Minibinder edits against a carboxypeptidase regulatory-like domain-containing protein

The target is a bacterial carboxypeptidase regulatory-like domain-containing protein.

Target sequence: MGMGKRWRMQGMVGLLASVLVAGCDEAPSANRHEDSCAEPVSLRVSVMSSDGAFVQGATVTATNLESNVSISGMTDERGVTTAVNETLAPSPIRVMATAGTHVSRAERVEWTCEGCHCTPVPDSVTLQLQD

Starting binder and first baseline: QQQKPGVEILKVFGNNDYFIYIYRYRPNGKKKDDKYFLVIQIGGELYKIEISEKEAKEIIKILKKLA

All structures and binding outcomes here are computed predictions, not measurements.

1. F19R comes out far behind the baseline in the prediction. Binder Phe19, on strand 2, rests against target Thr63, Leu65, Arg94 and Ala106, whereas the arginine mutant cannot be placed reliably on the target. A likely reason is that the edit puts a positive charge on a largely nonpolar patch, next to the positive target Arg94. Phenylalanine stays.

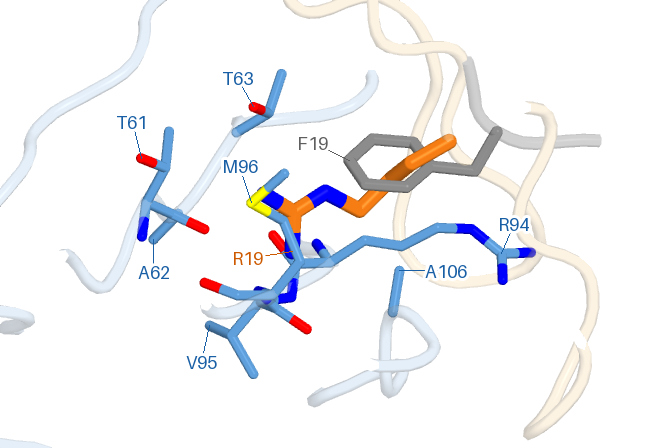
F19R overlaid on the earlier design's pose near target Thr63, Arg94, Met96 and Ala106, with the old side chain gray, the new one orange and target residues blue. Here and below, any dashes link polar atoms that lie close in one sampled model; the discussion ignores those that don't recur across predictions.

2. L66Q is predicted to finish about level with the baseline. Binder position 66 lies in helix 1, where neither leucine nor glutamine keeps up any contact with the target. Elsewhere, binder Tyr23 gains a hydrogen bond to the backbone of target Gly100, without evident benefit. The edit is not kept.

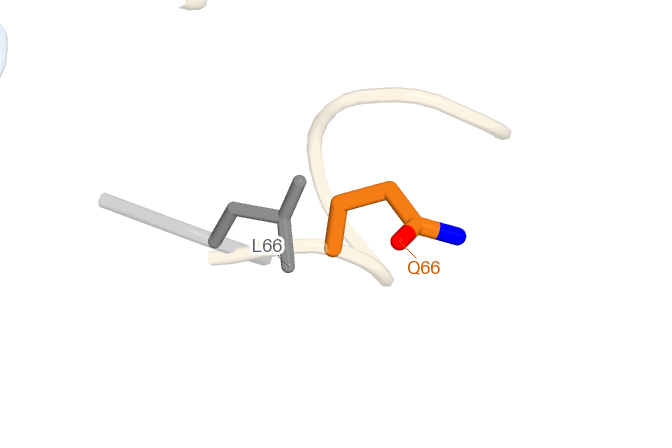
L66Q, with no target residue near enough to be drawn.

3. With Q41L, the mutant falls behind in the prediction. Binder Gln41, on strand 3, lies against target Arg105 and Ala106 and hydrogen bonds to the latter's backbone. The leucine mutant has no dependable modelled placement. Leucine is similar in size but lacks the amide, which suggests that this site needs a hydrogen-bonding group as well as bulk. Glutamine stays.

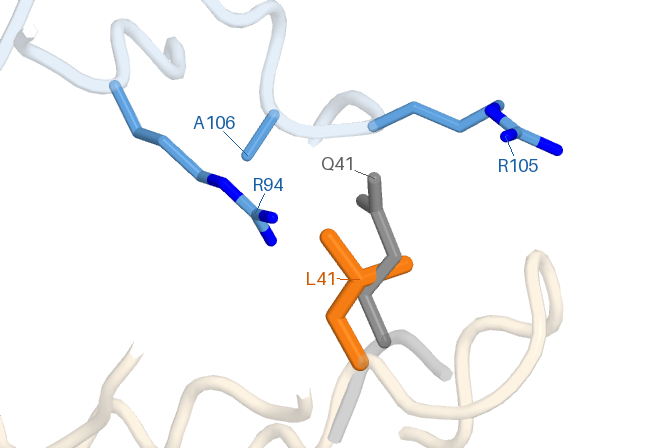
Q41L beside target Arg94, Arg105 and Ala106.

4. K48S roughly ties with the baseline in the prediction. Binder Lys48, on strand 4, only grazes target Thr101, and serine only grazes target Val103, so shortening the side chain seems to give up little. The backbone hydrogen bond from binder Asn16 to target Arg94 also disappears at no apparent cost. The baseline is unchanged.

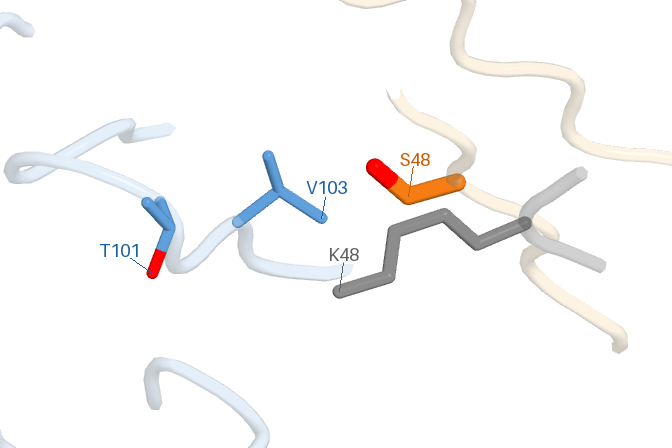
K48S with target Thr101 and Val103.

5. N16D comes out far ahead in the prediction. Binder Asn16, in a loop, hydrogen bonds to target Arg108 and, through its backbone, to target Arg94. Aspartate keeps the backbone bond and forms a salt bridge with target Arg108, while binder Tyr23 gains a hydrogen bond to the backbone of target Gly100. The gain probably comes from meeting the arginine with an opposite charge on a side chain of almost unchanged shape. This mutant becomes the baseline.

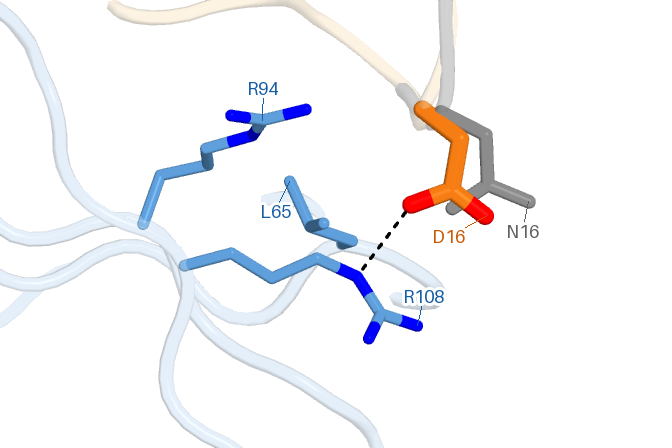
N16D among target Leu65, Arg94 and Arg108.

6. The prediction puts L46N far behind the new baseline. Binder Leu46, on strand 4, sits against target Val103. Asparagine instead hydrogen bonds to target Gln130 and the backbone of target Ser104, and binder Tyr23 loses its bond to target Gly100. The new polar contacts apparently cannot replace nonpolar packing, perhaps because those groups could bond just as well to water. Leucine stays.

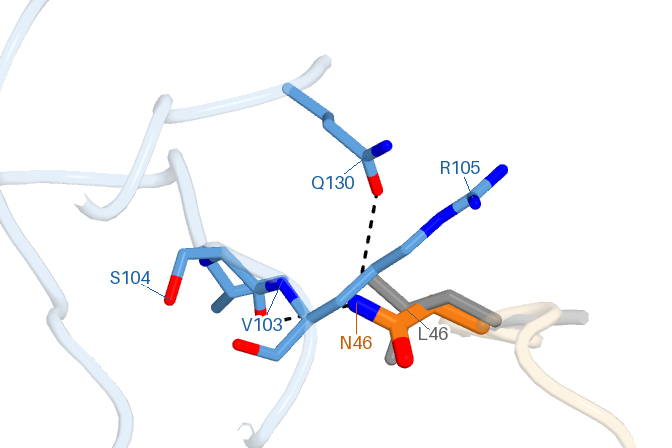
L46N near target Val103, Ser104, Arg105 and Gln130, with the old binder overlaid on the new pose.

7. D16P comes out behind in the prediction. Binder Asp16 has a salt bridge to target Arg108 and a backbone hydrogen bond to target Arg94, while proline merely brushes the latter. Proline has neither a charge nor a backbone NH, and it restricts the loop, any of which could contribute. Binder Asn15 picks up a backbone bond to target Arg94, but nothing replaces the salt bridge. Aspartate stays.

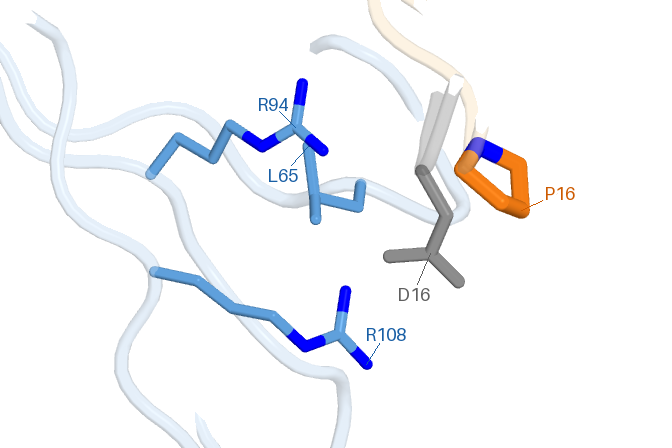
D16P with target Leu65, Arg94 and Arg108.

8. F19Y trails far behind the baseline in the prediction. Where binder Phe19 meets target Thr63, Leu65, Arg94 and Ala106, tyrosine retains only the packing against the arginine. Binder Tyr23 also loses its hydrogen bond to target Gly100. The added hydroxyl may not fit at the tip of a rigid ring here, pushing the ring off the patch. The edit is dropped.

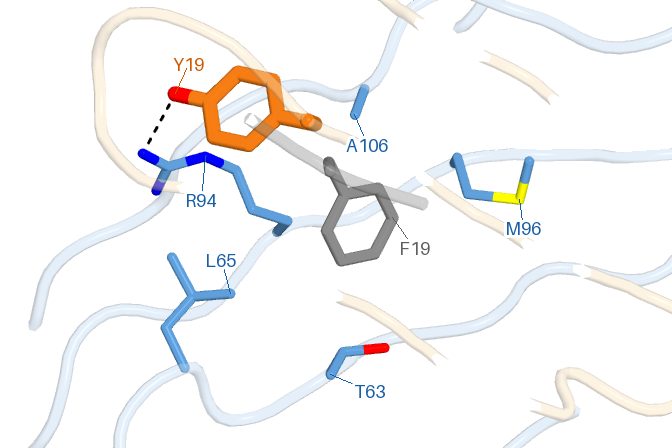
F19Y among target Thr63, Leu65, Arg94, Met96 and Ala106.

9. V12E leaves the mutant far behind in the prediction. Binder Val12, on strand 1, presses against target Thr63, and with glutamate the model finds no trustworthy arrangement of the complex. A compact nonpolar side chain suits threonine's methyl group, whereas a longer, charged one would plausibly be partly buried without a partner. Valine stays.

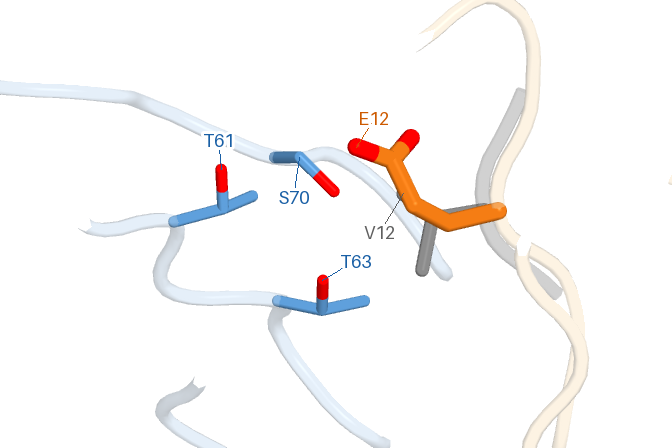
V12E near target Thr61, Thr63 and Ser70.

10. N15L comes out far behind in the prediction. Binder Asn15, in the loop, makes only glancing contact with target Leu65 and Arg94, and leucine just skims the arginine. These contacts do not explain so large a loss. Asparagine may support a turn geometry that leucine adopts less readily. The baseline keeps asparagine.

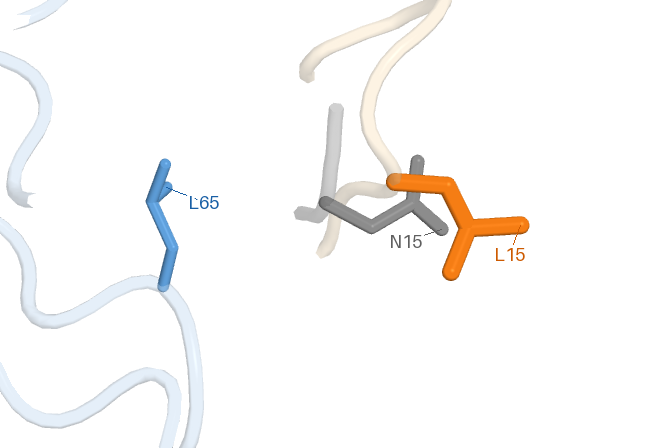
N15L beside target Leu65.

11. For K48R, the predicted result is far behind the baseline. In this baseline, binder Lys48 hydrogen bonds to the backbone of target Thr101 and leans on target Val103. Arginine keeps the bond but shifts its packing to the threonine. Its broad guanidinium group may fit poorly against this target loop, though the small contact change hardly accounts for the size of the drop. Lysine stays.

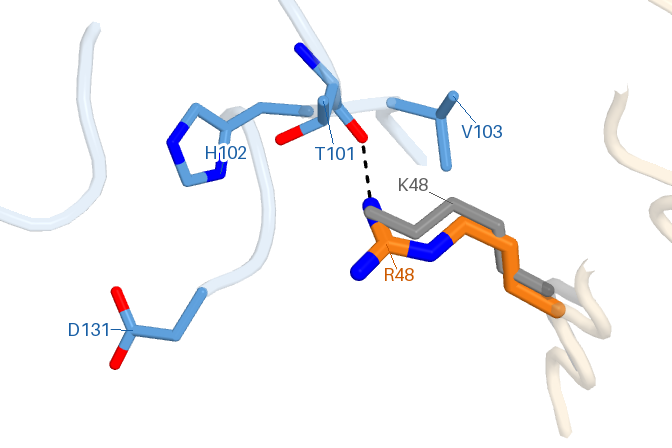
K48R with target Thr101, His102, Val103 and Asp131.

12. G14A moves ahead of the baseline in the prediction. At binder position 14, on strand 1, glycine and alanine make the same backbone hydrogen bond to target Asn68. The new contact appears elsewhere, as binder Phe19 now also reaches target Met96. Alanine is less flexible than glycine and may steady the strand just before the loop. The edit joins N16D in the baseline.

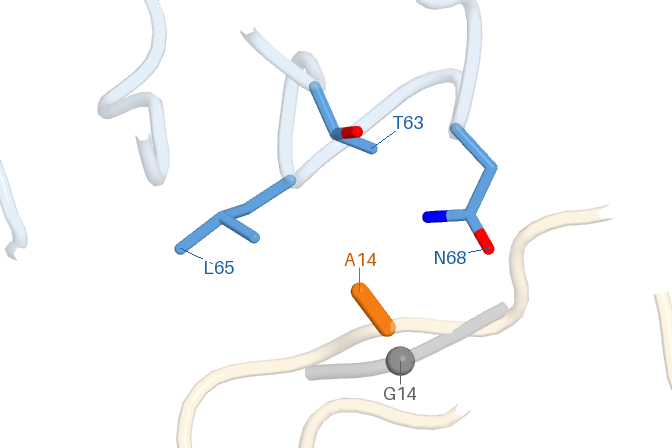
G14A near target Thr63, Leu65 and Asn68, with the old binder overlaid on the new pose.

13. Y21M comes out far ahead in the prediction. At binder position 21, on strand 2, both side chains lie against target Met96, but the surroundings shift. Binder Ile9 now meets target Thr59, binder Phe19 leaves target Thr63, and the backbone bond to target Arg94 passes from binder Asp16 to Asn15. A slimmer, flexible nonpolar side chain may let the two sheets settle together more comfortably. The baseline now carries G14A/N16D/Y21M.

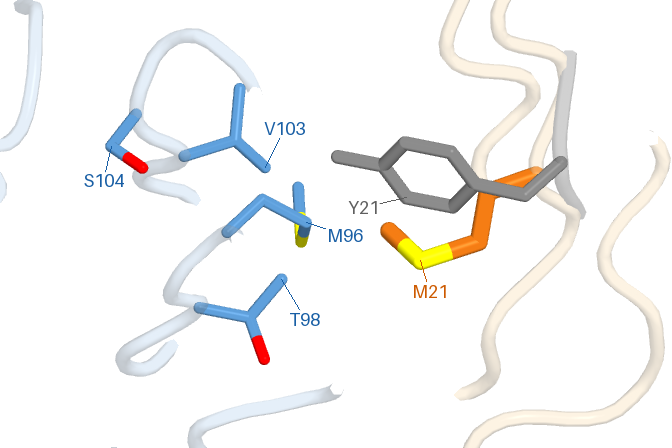
Y21M among target Met96, Thr98, Val103 and Ser104.

14. K48L runs about even with the baseline in the prediction. Binder Lys48 contacts target Thr101 and Val103 and hydrogen bonds to the threonine's backbone, while leucine scarcely reaches either. Together with the serine mutant, this suggests that the lysine's contacts add little, and that arginine's penalty comes from something it introduces. The edit is not carried forward.

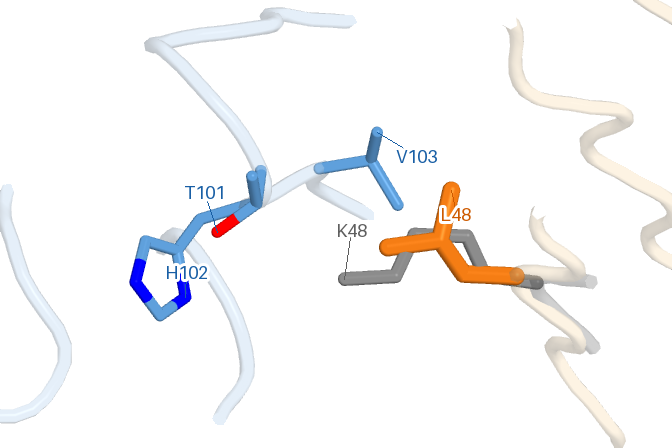
K48L beside target Thr101, His102 and Val103.

15. The prediction places V39M behind the baseline. Binder Val39, on strand 3, rests on target Val103, whereas methionine reaches to target Met96 instead. Binder Tyr23 gains a hydrogen bond to the backbone of target Thr101, which does not make up the difference. Short, branched valine favors a strand and probably fits this space better than a longer side chain. It stays.

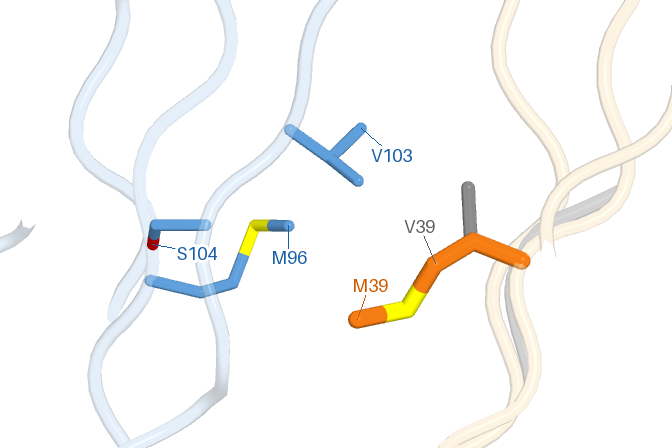
V39M with target Met96, Val103 and Ser104.

16. E45R comes out about level in the prediction. At binder position 45, on strand 4, both glutamate and arginine have only marginal contact with target Arg105. Reversing a charge near an arginine might be expected to matter, but there is no salt bridge to lose, and the side chain may be mostly in water. The baseline is unchanged.

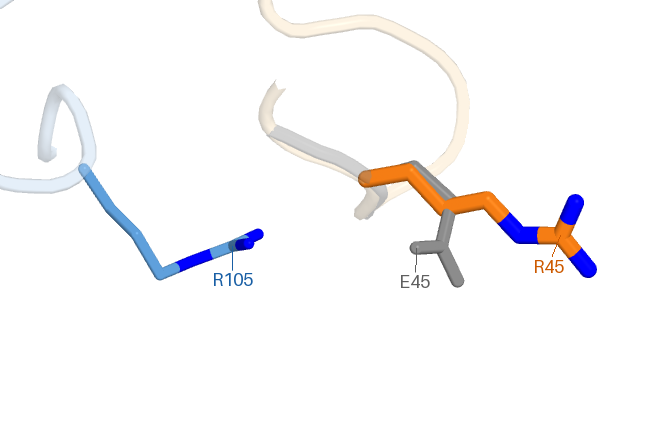
E45R beside target Arg105, with the old binder overlaid on the new pose.

17. F19Q keeps roughly level with the baseline in the prediction. Binder Phe19 now lies against target Arg94, Met96 and Ala106. Glutamine holds only the arginine contact, while binder Asp16 regains its backbone bond to target Arg94. Tyrosine's packing is similarly reduced in mutant 8, so those contacts do not explain the different outcomes. A flexible, neutral side chain may be easier to accommodate, or G14A/Y21M may have made the position less important. Phenylalanine is retained.

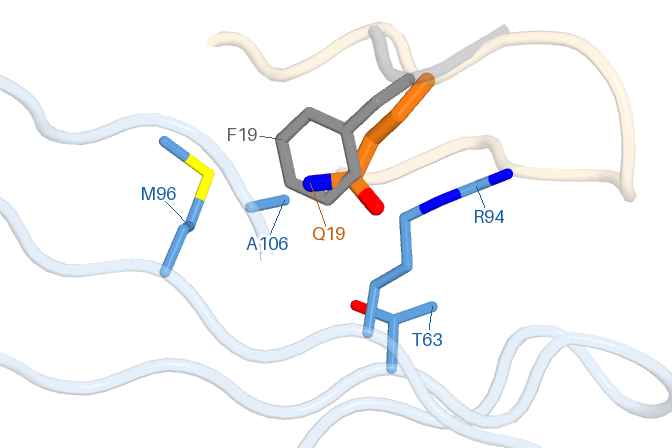
F19Q among target Thr63, Arg94, Met96 and Ala106.

The best design overall is mutant 13, G14A/N16D/Y21M. It comes out far ahead of the starting binder in the prediction, and its interface is modelled with confidence.

Final sequence: QQQKPGVEILKVFANDDYFIMIYRYRPNGKKKDDKYFLVIQIGGELYKIEISEKEAKEIIKILKKLA

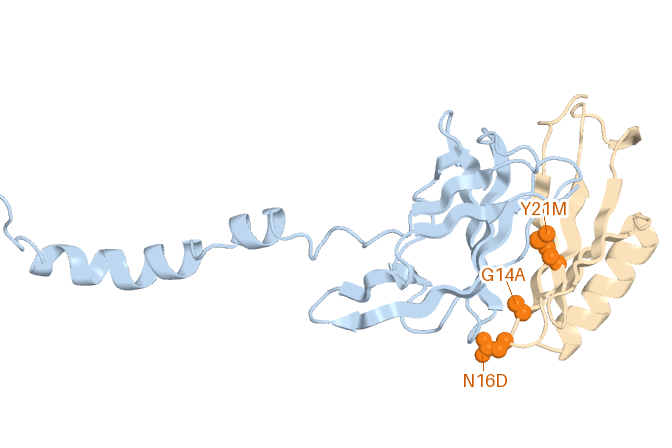
The whole final complex, with the target pale blue, the binder pale orange and the side chains that differ from the start as orange spheres.

The predictions favor a binder sheet with well-fitted nonpolar side chains: Val12 against target Thr63, methionine in preference to tyrosine at position 21 against target Met96, and binder Val39 and Leu46 around target Val103. Binder Val7, Ile9, Tyr23, Tyr25 and Phe37 extend the modelled surface over target Thr59, Thr61, Thr98, Gly100 and Thr101, though no edit tests them. Phenylalanine suits binder position 19, and glutamine does about as well in the final background.

Around this surface, the predictions favor aspartate at binder position 16 to pair with target Arg108, and glutamine at binder position 41 to bond with the backbone of target Ala106. They also prefer binder Ala14 to glycine and Asn15 to leucine, where the binder backbone bonds to target Asn68 and Arg94. Binder positions 45 and 66 are indifferent to the edits tried, and position 48 accepts lysine, serine or leucine.

On the binder, the predictions argue against glutamate at 12, proline at 16, arginine or tyrosine at 19, methionine at 39, leucine at 15 or 41, asparagine at 46 and arginine at 48. More broadly, they favor preserving the packing of binder positions 39 and 46 against target Val103 over trading it for new hydrogen bonds.